# Mutations in a minibinder against a Saprospiraceae TerB family protein

Target, a TerB family tellurite resistance protein from a Saprospiraceae bacterium (possibly one domain): MTPYFEMLSESEYQQLKDALALITVYIAGADGSIDKEEMEWAEKVTEIRSYKMTDDLLGFYQELNADFPEKVNTFLKELPTDTNARNAAVESKLAALNPIMAQLDLPVGAHLYKSYITFAHHVAKATGGFLGFFSISPKEKALLGLTMITPIVVEETEEE

Starting binder, 64 residues: LPEYNRKFSEIEKSYAADHGDEFAKQAKEYARELGIELPEDIDWKDPNQAAYYKFYIEDLYDMQ

The predicted pose of the binder on its target:
């Protein structure tokens, strides 16, 4: 556990890390079938973030990267196979992050929220979306807002 | 780039080869805004290199 998260229990911290695997399953499975290329891209995104990220999240991504593929596979086995049931289960687990994220210092919580939103977009794009081969599907687009997670933002003024 | 070695179809390879200059332009614009230098020897017509470096710089930009 990095210093930015030391107000949390180990269970709470693990839930925040598990969110990346949950988001992967949520987005990659949005059309019913689990998209292998989106899953492999999610693994690469997590790895790249473990090398370069905001100072407060770098150690967090380094820790979750260590077992990210295994966590994705574990959730694929544990979650319902029916798409609607799987989505509902993921949404419930992600909503449970709200009281945990509320314990973080505001700048850290805002960065973490932003990292979840951007991660979902990256999974949905896969490498093909980044190169312009195709666009995000309507079903994936509907899920990208991660609306079960309460936004945490820091207001910026023009003087900053 | 040995860590990112996705297999691309012939259609995807042809598209990437045709659009390599556009990939480079998009990535360099983000890099300029961030004040970051990209390696000069990137083969932007290789879809693996294009995807890796385009993502790297766009992710940093999105997190600002």
């Amino acid at each position: 556990m990095t210093p930015y998260f030391e107000m949390l229990s180990e269970s709470e911290y693990q839930q925040l890390k598990d969110a990346l695997a949950l988001i992967t399953v949520y987005i990659a499975g949005a059309d019913g079938s689990i998209d292998k290329e989106e899953m492999e891209w999610a693994e690469k995104v997590t790895e790249i973030r473990s090398y370069k990220m905001t100072d407060d999240l770098l150690g967090f991504y380094q820790e979750l990267n260590a077992d990210f593929p295994e966590k994705v596979n574990t959730f694929l086995k544990e979650l319902p196979t029916d798409t609607n049931a799987r989505n509902a289960a993921v949404e419930s687990k992600l909503a449970a992050l709200n009281p945990i994220m509320a314990q973080l210092d505001l700048p850290v919580g805002a960065h973490l929220y932003k990292s979840y939103i951007t991660f979902a977009h990256h999974v949905a794009k896969a490498t093909g979306g980044f190169l312009g081969f195709f666009s995000i599907s309507p079903k994936e687009k509907a899920l990208l807002g991660l609306t079960m997670i309460t936004p945490i933002v820091v207001e910026e003024t023009e003087e900053e | 780039l040995p860590e990112y070695n996705r297999k691309f179809s012939e259609i995807e390879k042809s598209y990437a080869a045709d659009h390599g200059d556009e990939f480079a332009k998009q990535a360099k614009e983000y890099a300029r805004e961030l004040g970051i230098e990209l390696p000069e020897d990137i083969d932007w017509k290789d879809p693996n290199q294009a995807a890796y470096y385009k993502f790297y710089i766009e992710d940093l930009y999105d997190m600002q």

The mostly helical site included target Trp41 to Thr54 and target His111 to Leu131. The binder faced it with an N-terminal loop and two helices. All structures and outcomes below were computed rather than measured, and real binding may differ.

Each mutant was compared with its parent sequence, the best design up to that point. Residues belong to the binder unless assigned to the target.

## The N-terminal loop and the end of helix 2

The first mutant carried phenylalanine in place of both Asn5 and Tyr52, proline in place of Lys7 and glutamate in place of Lys28. Predicted binding was greatly improved, and it became the parent sequence. In a shifted pose, Phe5 lay against target Lys44, Glu47, Ile48 and Tyr51, whereas asparagine had made no lasting contact. Phe52 kept target Ile48 and added target Tyr51 and Lys52. The rings probably buried more nonpolar surface, although no mutation was tested alone.

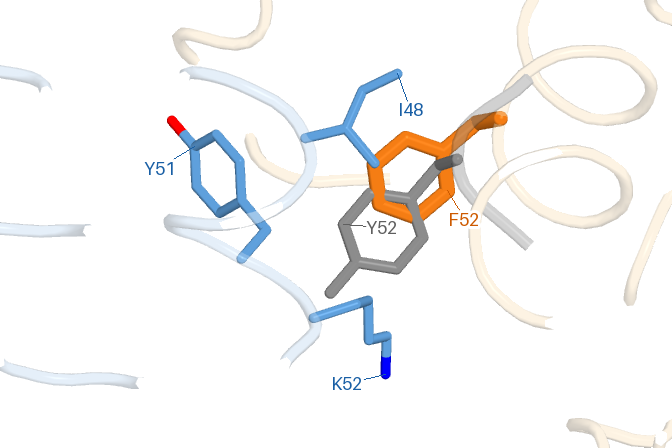
Phenylalanine (orange) in place of Tyr52 (gray, old binder overlaid on the new pose), with target Ile48, Tyr51 and Lys52 (blue). Only one of the repeated predictions is pictured each time, with dashes for its possible hydrogen bonds; only those that persist from model to model count as bonds in the text.

Leucine in place of Lys13, isoleucine in place of Gly20 and arginine in place of Leu60 improved predicted binding and were carried forward. Arg60 still touched target Met53, hydrogen-bonded to its backbone and reached target Thr54. A long side chain with a polar tip may suit this loop; the other two positions made no persistent contact.

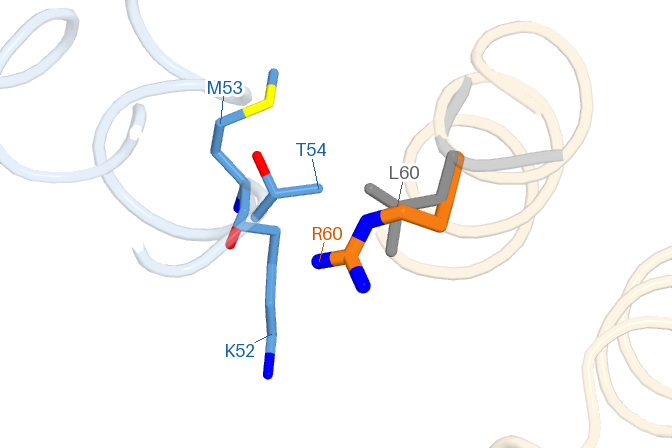
Arginine in place of Leu60, with target Lys52, Met53 and Thr54.

A mutant restoring Gly20 and Tyr52, with alanine in place of Met63, came out far behind in the prediction. It could not be placed reliably on the target. Met63 had rested against target Met53, His111, Lys114 and Ser115, a span probably beyond alanine, though the reversions may also have mattered.

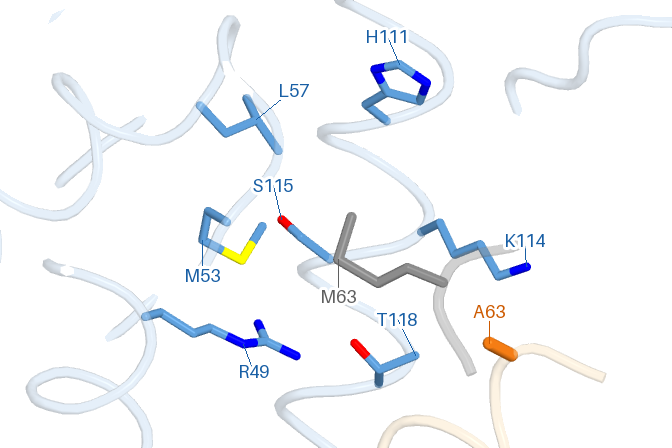
Alanine in place of Met63, with target Met53, His111, Lys114 and Ser115.

With isoleucine in place of Tyr15, tyrosine in place of Phe55, lysine in place of Asp62 and alanine in place of Met63, predicted binding was sharply reduced. No dependable pose emerged. In the parent sequence, Tyr15 had met target Phe130 and Leu131, and Phe55 had sat among target Trp41, Val45, Ile48 and His122, so several packing sites were altered together.

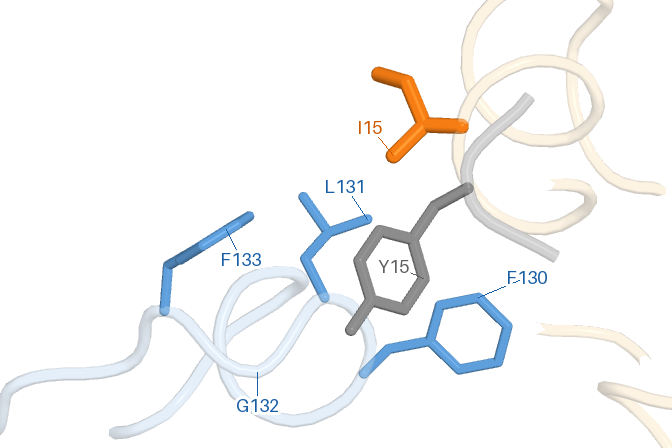
Isoleucine in place of Tyr15, overlaid on the parent pose, with target Phe130 and Leu131.

## The surface around target Trp41 and Phe130

Methionine in place of Glu12, valine in place of Ala51 and tryptophan in place of Phe55 greatly reduced predicted binding. All three kept their packing partners, and only the hydrogen bond from Glu12 to target Thr127 disappeared. The contacts explained little, though the larger residues at 51 and 55 may have fitted poorly.

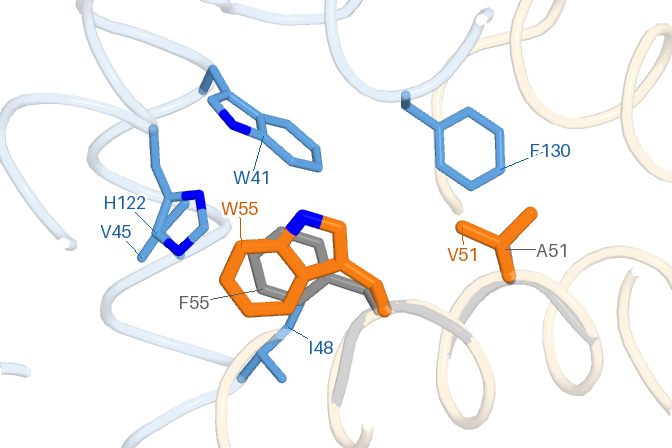
Tryptophan in place of Phe55 and valine in place of Ala51, with target Trp41, His122 and Phe130.

Glutamine in place of Arg6, with tyrosine in place of Phe8, came out far behind in the prediction. Position 6 lost its salt bridge to target Glu47 and its backbone hydrogen bonds to target Lys44 and Glu47. Tyr8 stayed on target Trp41 but exchanged target Lys44 and Ile48 for Phe130. Either change could have loosened the loop.

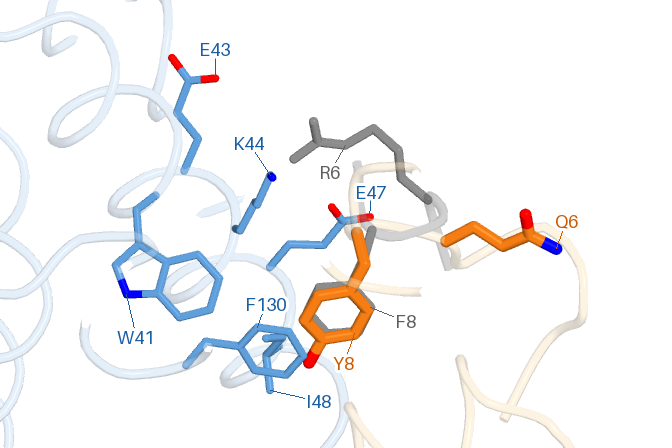
Tyrosine in place of Phe8 and glutamine in place of Arg6, with target Trp41, Lys44 and Glu47.

With valine in place of Ala16 and asparagine in place of Phe23, predicted binding was reduced. Val16 reached target Trp41, but the small, polar Asn23 gave up target Phe130, and Arg6 and Glu12 each lost hydrogen bonding. The new packing apparently did not compensate.

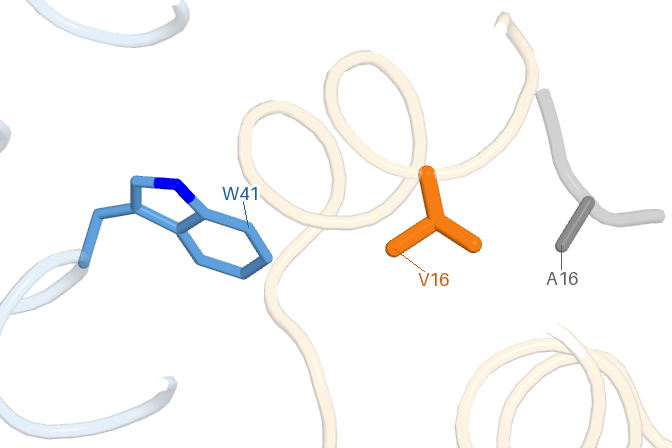
Valine in place of Ala16, the old binder overlaid on the new pose, with target Trp41.

Isoleucine in place of Glu12, with leucine in place of Ile42, came out ahead in the prediction and gave the new parent sequence. Ile12 lay against target Trp41, Thr127 and Phe130, as glutamate had, without the hydrogen bond. A nonpolar residue plausibly suited these aromatic neighbours better than a partly buried charge. Position 42 stayed off the interface, while Lys54 gained contact with target Phe130.

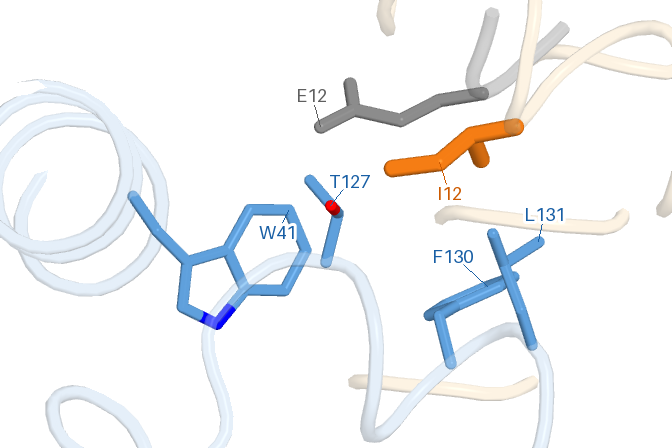
Isoleucine in place of Glu12, with target Trp41, Thr127 and Phe130.

Phenylalanine in place of Leu1, glutamate in place of Ile12 and valine in place of Phe23 reduced predicted binding. Glu12 regained its hydrogen bond and formed a salt bridge with target Lys44. However, Val23 did not reach target Phe130, and Phe5 and Arg6 lost contact with target Lys44.

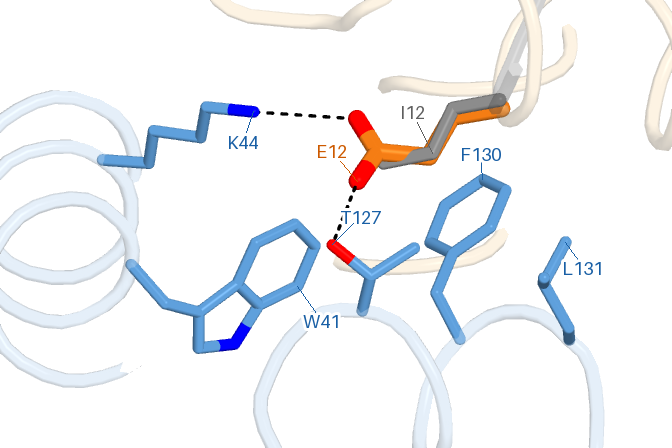
Glutamate in place of Ile12, with target Trp41, Lys44, Thr127 and Phe130.

## The aromatic face and its flanks

A mutant with leucine in place of both Phe23 and Phe55 and histidine in place of Phe52 fell far behind in the prediction. Leu55 kept most of its neighbours, but both leucines lost target Phe130, and His52 left target Ile48, Tyr51 and Lys52 for Lys44. Smaller or more polar residues seemed to cover this face less well.

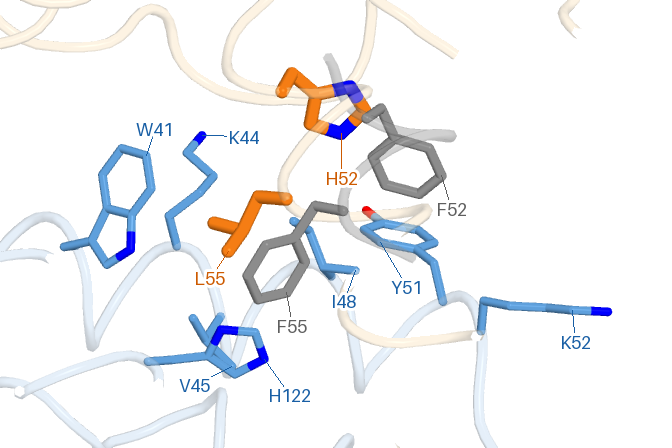
Leucine in place of Phe55 and histidine in place of Phe52, with target Trp41, Lys44 and Ile48.

Phenylalanine in place of Leu1 and valine in place of Phe23, now with Ile12 retained, reduced predicted binding. Neither residue at position 1 engaged the target, so the lost contact between Phe23 and target Phe130 was the likelier cause.

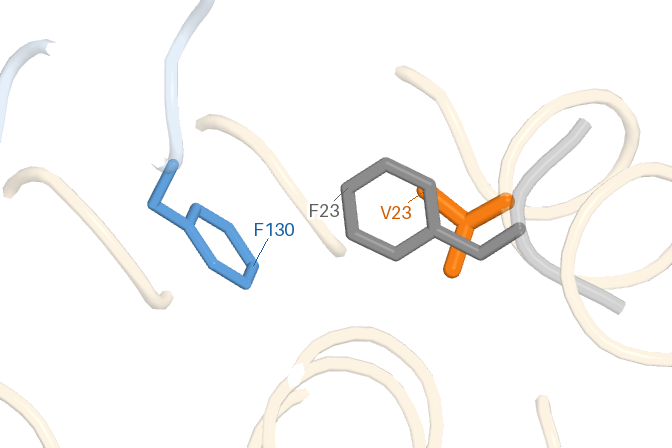
Valine in place of Phe23, with target Phe130.

The next mutant had leucine in place of Tyr4, asparagine in place of Phe52 and serine in place of Arg60. Predicted binding was much reduced. The binder shifted, with Leu4 on target Ile48 and Asn52 hydrogen-bonded to target Lys44. These contacts apparently could not replace the ring's packing or the reach of Arg60 to target Met53 and Thr54.

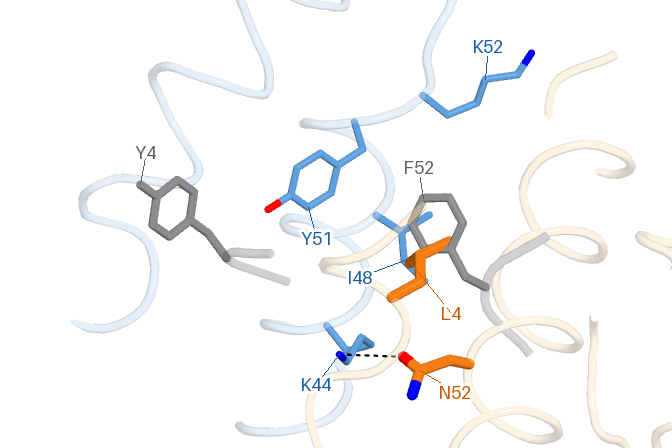
Asparagine in place of Phe52 and leucine in place of Tyr4, with target Lys44, Ile48 and Tyr51.

Asparagine in place of Arg6 and serine in place of Met63 strongly reduced predicted binding, leaving the pose uncertain. The mutations removed the charge paired with target Glu47 and shortened the side chain lying on target His111, Lys114 and Ser115, perhaps weakening the hold of both ends of the binder.

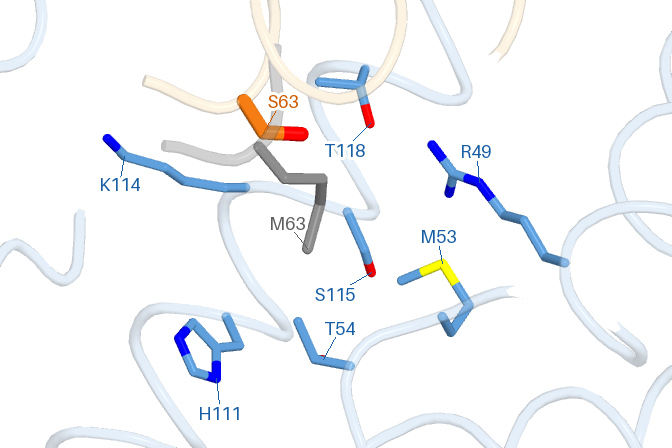
Serine in place of Met63, with target His111, Lys114 and Ser115.

Aspartate in place of Pro7, methionine in place of Ile12, glutamate in place of Tyr15 and asparagine in place of Phe55 together came out far behind in the prediction. No reliable complex was obtained. Polar replacements for the two rings were probably ill suited to the nonpolar surface around target Phe130.

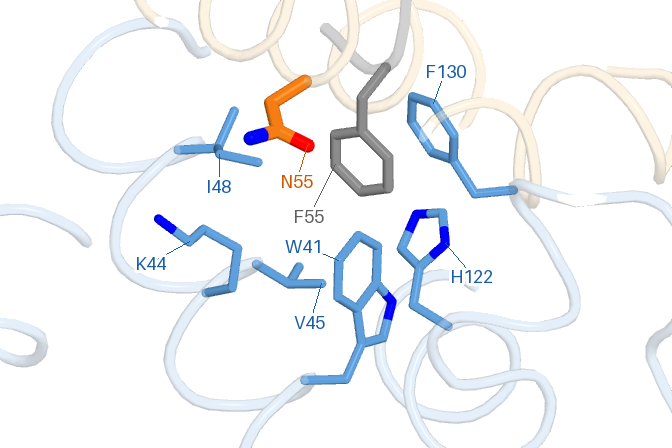
Asparagine in place of Phe55, overlaid on the parent pose, with target Trp41, Val45, Ile48 and His122.

## Contacts with target Glu47, Trp41 and Phe130

With proline in place of Arg6 and leucine in place of Ala51, predicted binding was greatly reduced. Pro6 kept a backbone hydrogen bond to target Lys44 but could not form the salt bridge. Leu51 lost target Phe130, and Ile12 lost target Trp41 and Thr127, possibly because the added bulk disturbed the fit.

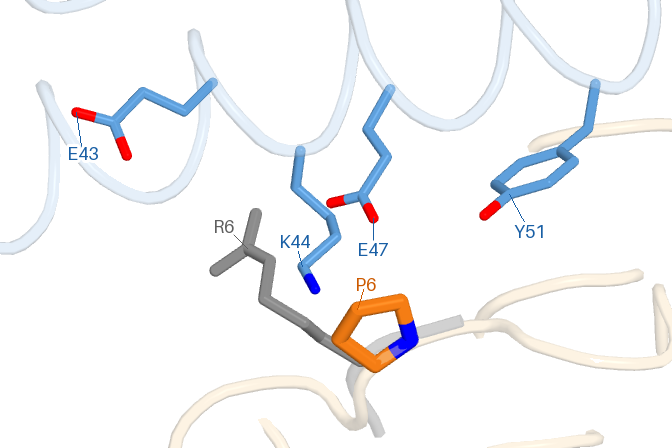
Proline in place of Arg6, with target Lys44, Glu47 and Tyr51.

Glutamate in place of Ile12, with leucine in place of Ile57, came out behind in the prediction. Glu12 missed target Thr127, while Lys54 and Phe55 lost target Phe130. Since position 57 lay outside the interface, the result supported a preference for isoleucine over glutamate at position 12.

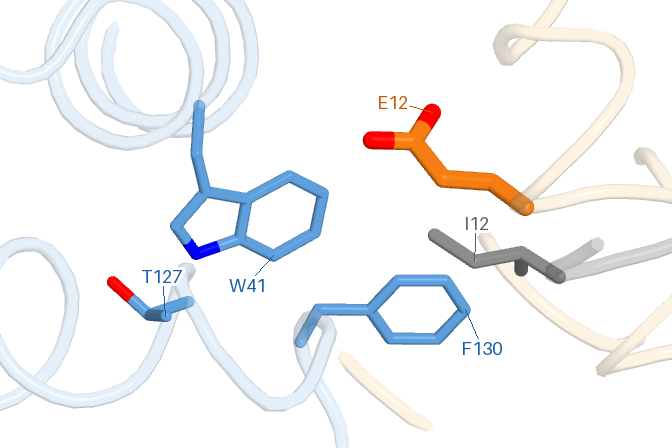
Glutamate in place of Ile12, with target Trp41, Thr127 and Phe130.

Combining glutamate in place of Ile12, leucine in place of Phe23 and tyrosine in place of Phe55 sharply reduced predicted binding. The pose was unresolved. All three original residues had touched target Phe130, and burying a hydroxyl at position 55 may have added to the cost.

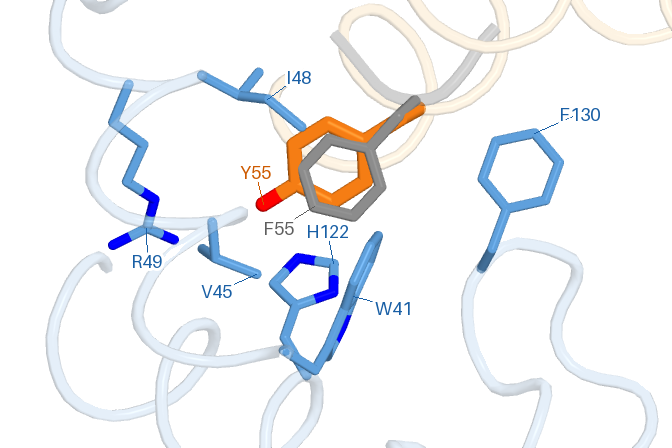
Tyrosine in place of Phe55, with target Trp41, Val45, Ile48, His122 and Phe130.

Serine in place of Arg6, histidine in place of Phe8 and isoleucine in place of Ala51 left the mutant far behind in the prediction. Ser6 lost target Glu47, His8 kept only target Trp41, and Ile51 merely grazed that tryptophan instead of resting on target Phe130. Lost charge pairing and lost packing probably both contributed.

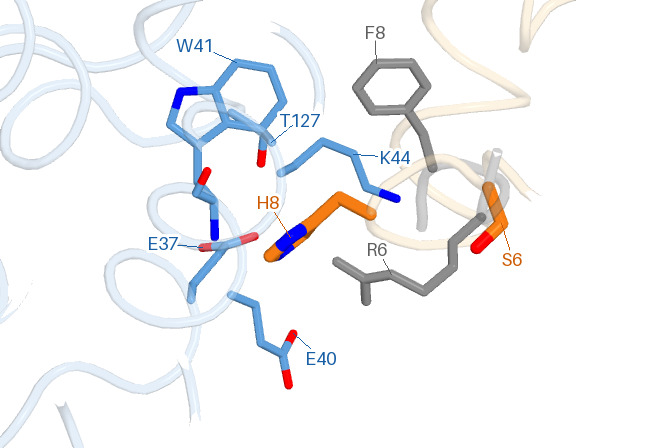
Histidine in place of Phe8 and serine in place of Arg6, the old binder overlaid on the new pose, with target Trp41 and Lys44.

## The whole interface

The best design was the mutant that introduced Ile12 and Leu42, which also inherited Phe5, Pro7, Leu13, Ile20, Glu28, Phe52 and Arg60. It came out far ahead of the starting binder in the prediction, with a confidently modelled interface.

Final sequence: LPEYFRPFSEIILSYAADHIDEFAKQAEEYARELGIELPEDLDWKDPNQAAFYKFYIEDRYDMQ

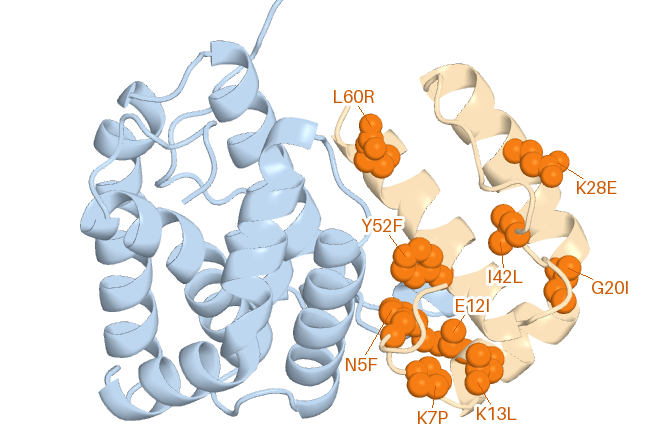
The final complex, with the target pale blue, the binder pale orange and side chains that differ from the start as orange spheres.

The predictions favored a broad nonpolar face, although each preference was inferred from combined mutations. Phenylalanines at 5, 8, 52 and 55 covered the target helix bearing Trp41, Ile48 and Tyr51, while Ile12, Tyr15, Phe23 and a small Ala51 gathered around target Phe130. Salt bridges joined Arg6 to target Glu47 and the unvaried Asp59 to target Arg49. Long side chains suited the end of helix 2, with Arg60 on target Met53 and Thr54, and Met63 on target His111, Lys114 and Ser115.

The predictions disfavored mutants that removed the charge at 6, enlarged Ala51, shortened Met63, returned glutamate to 12 or replaced the interface rings. Even those with another aromatic residue at 8 or 55 fell far behind.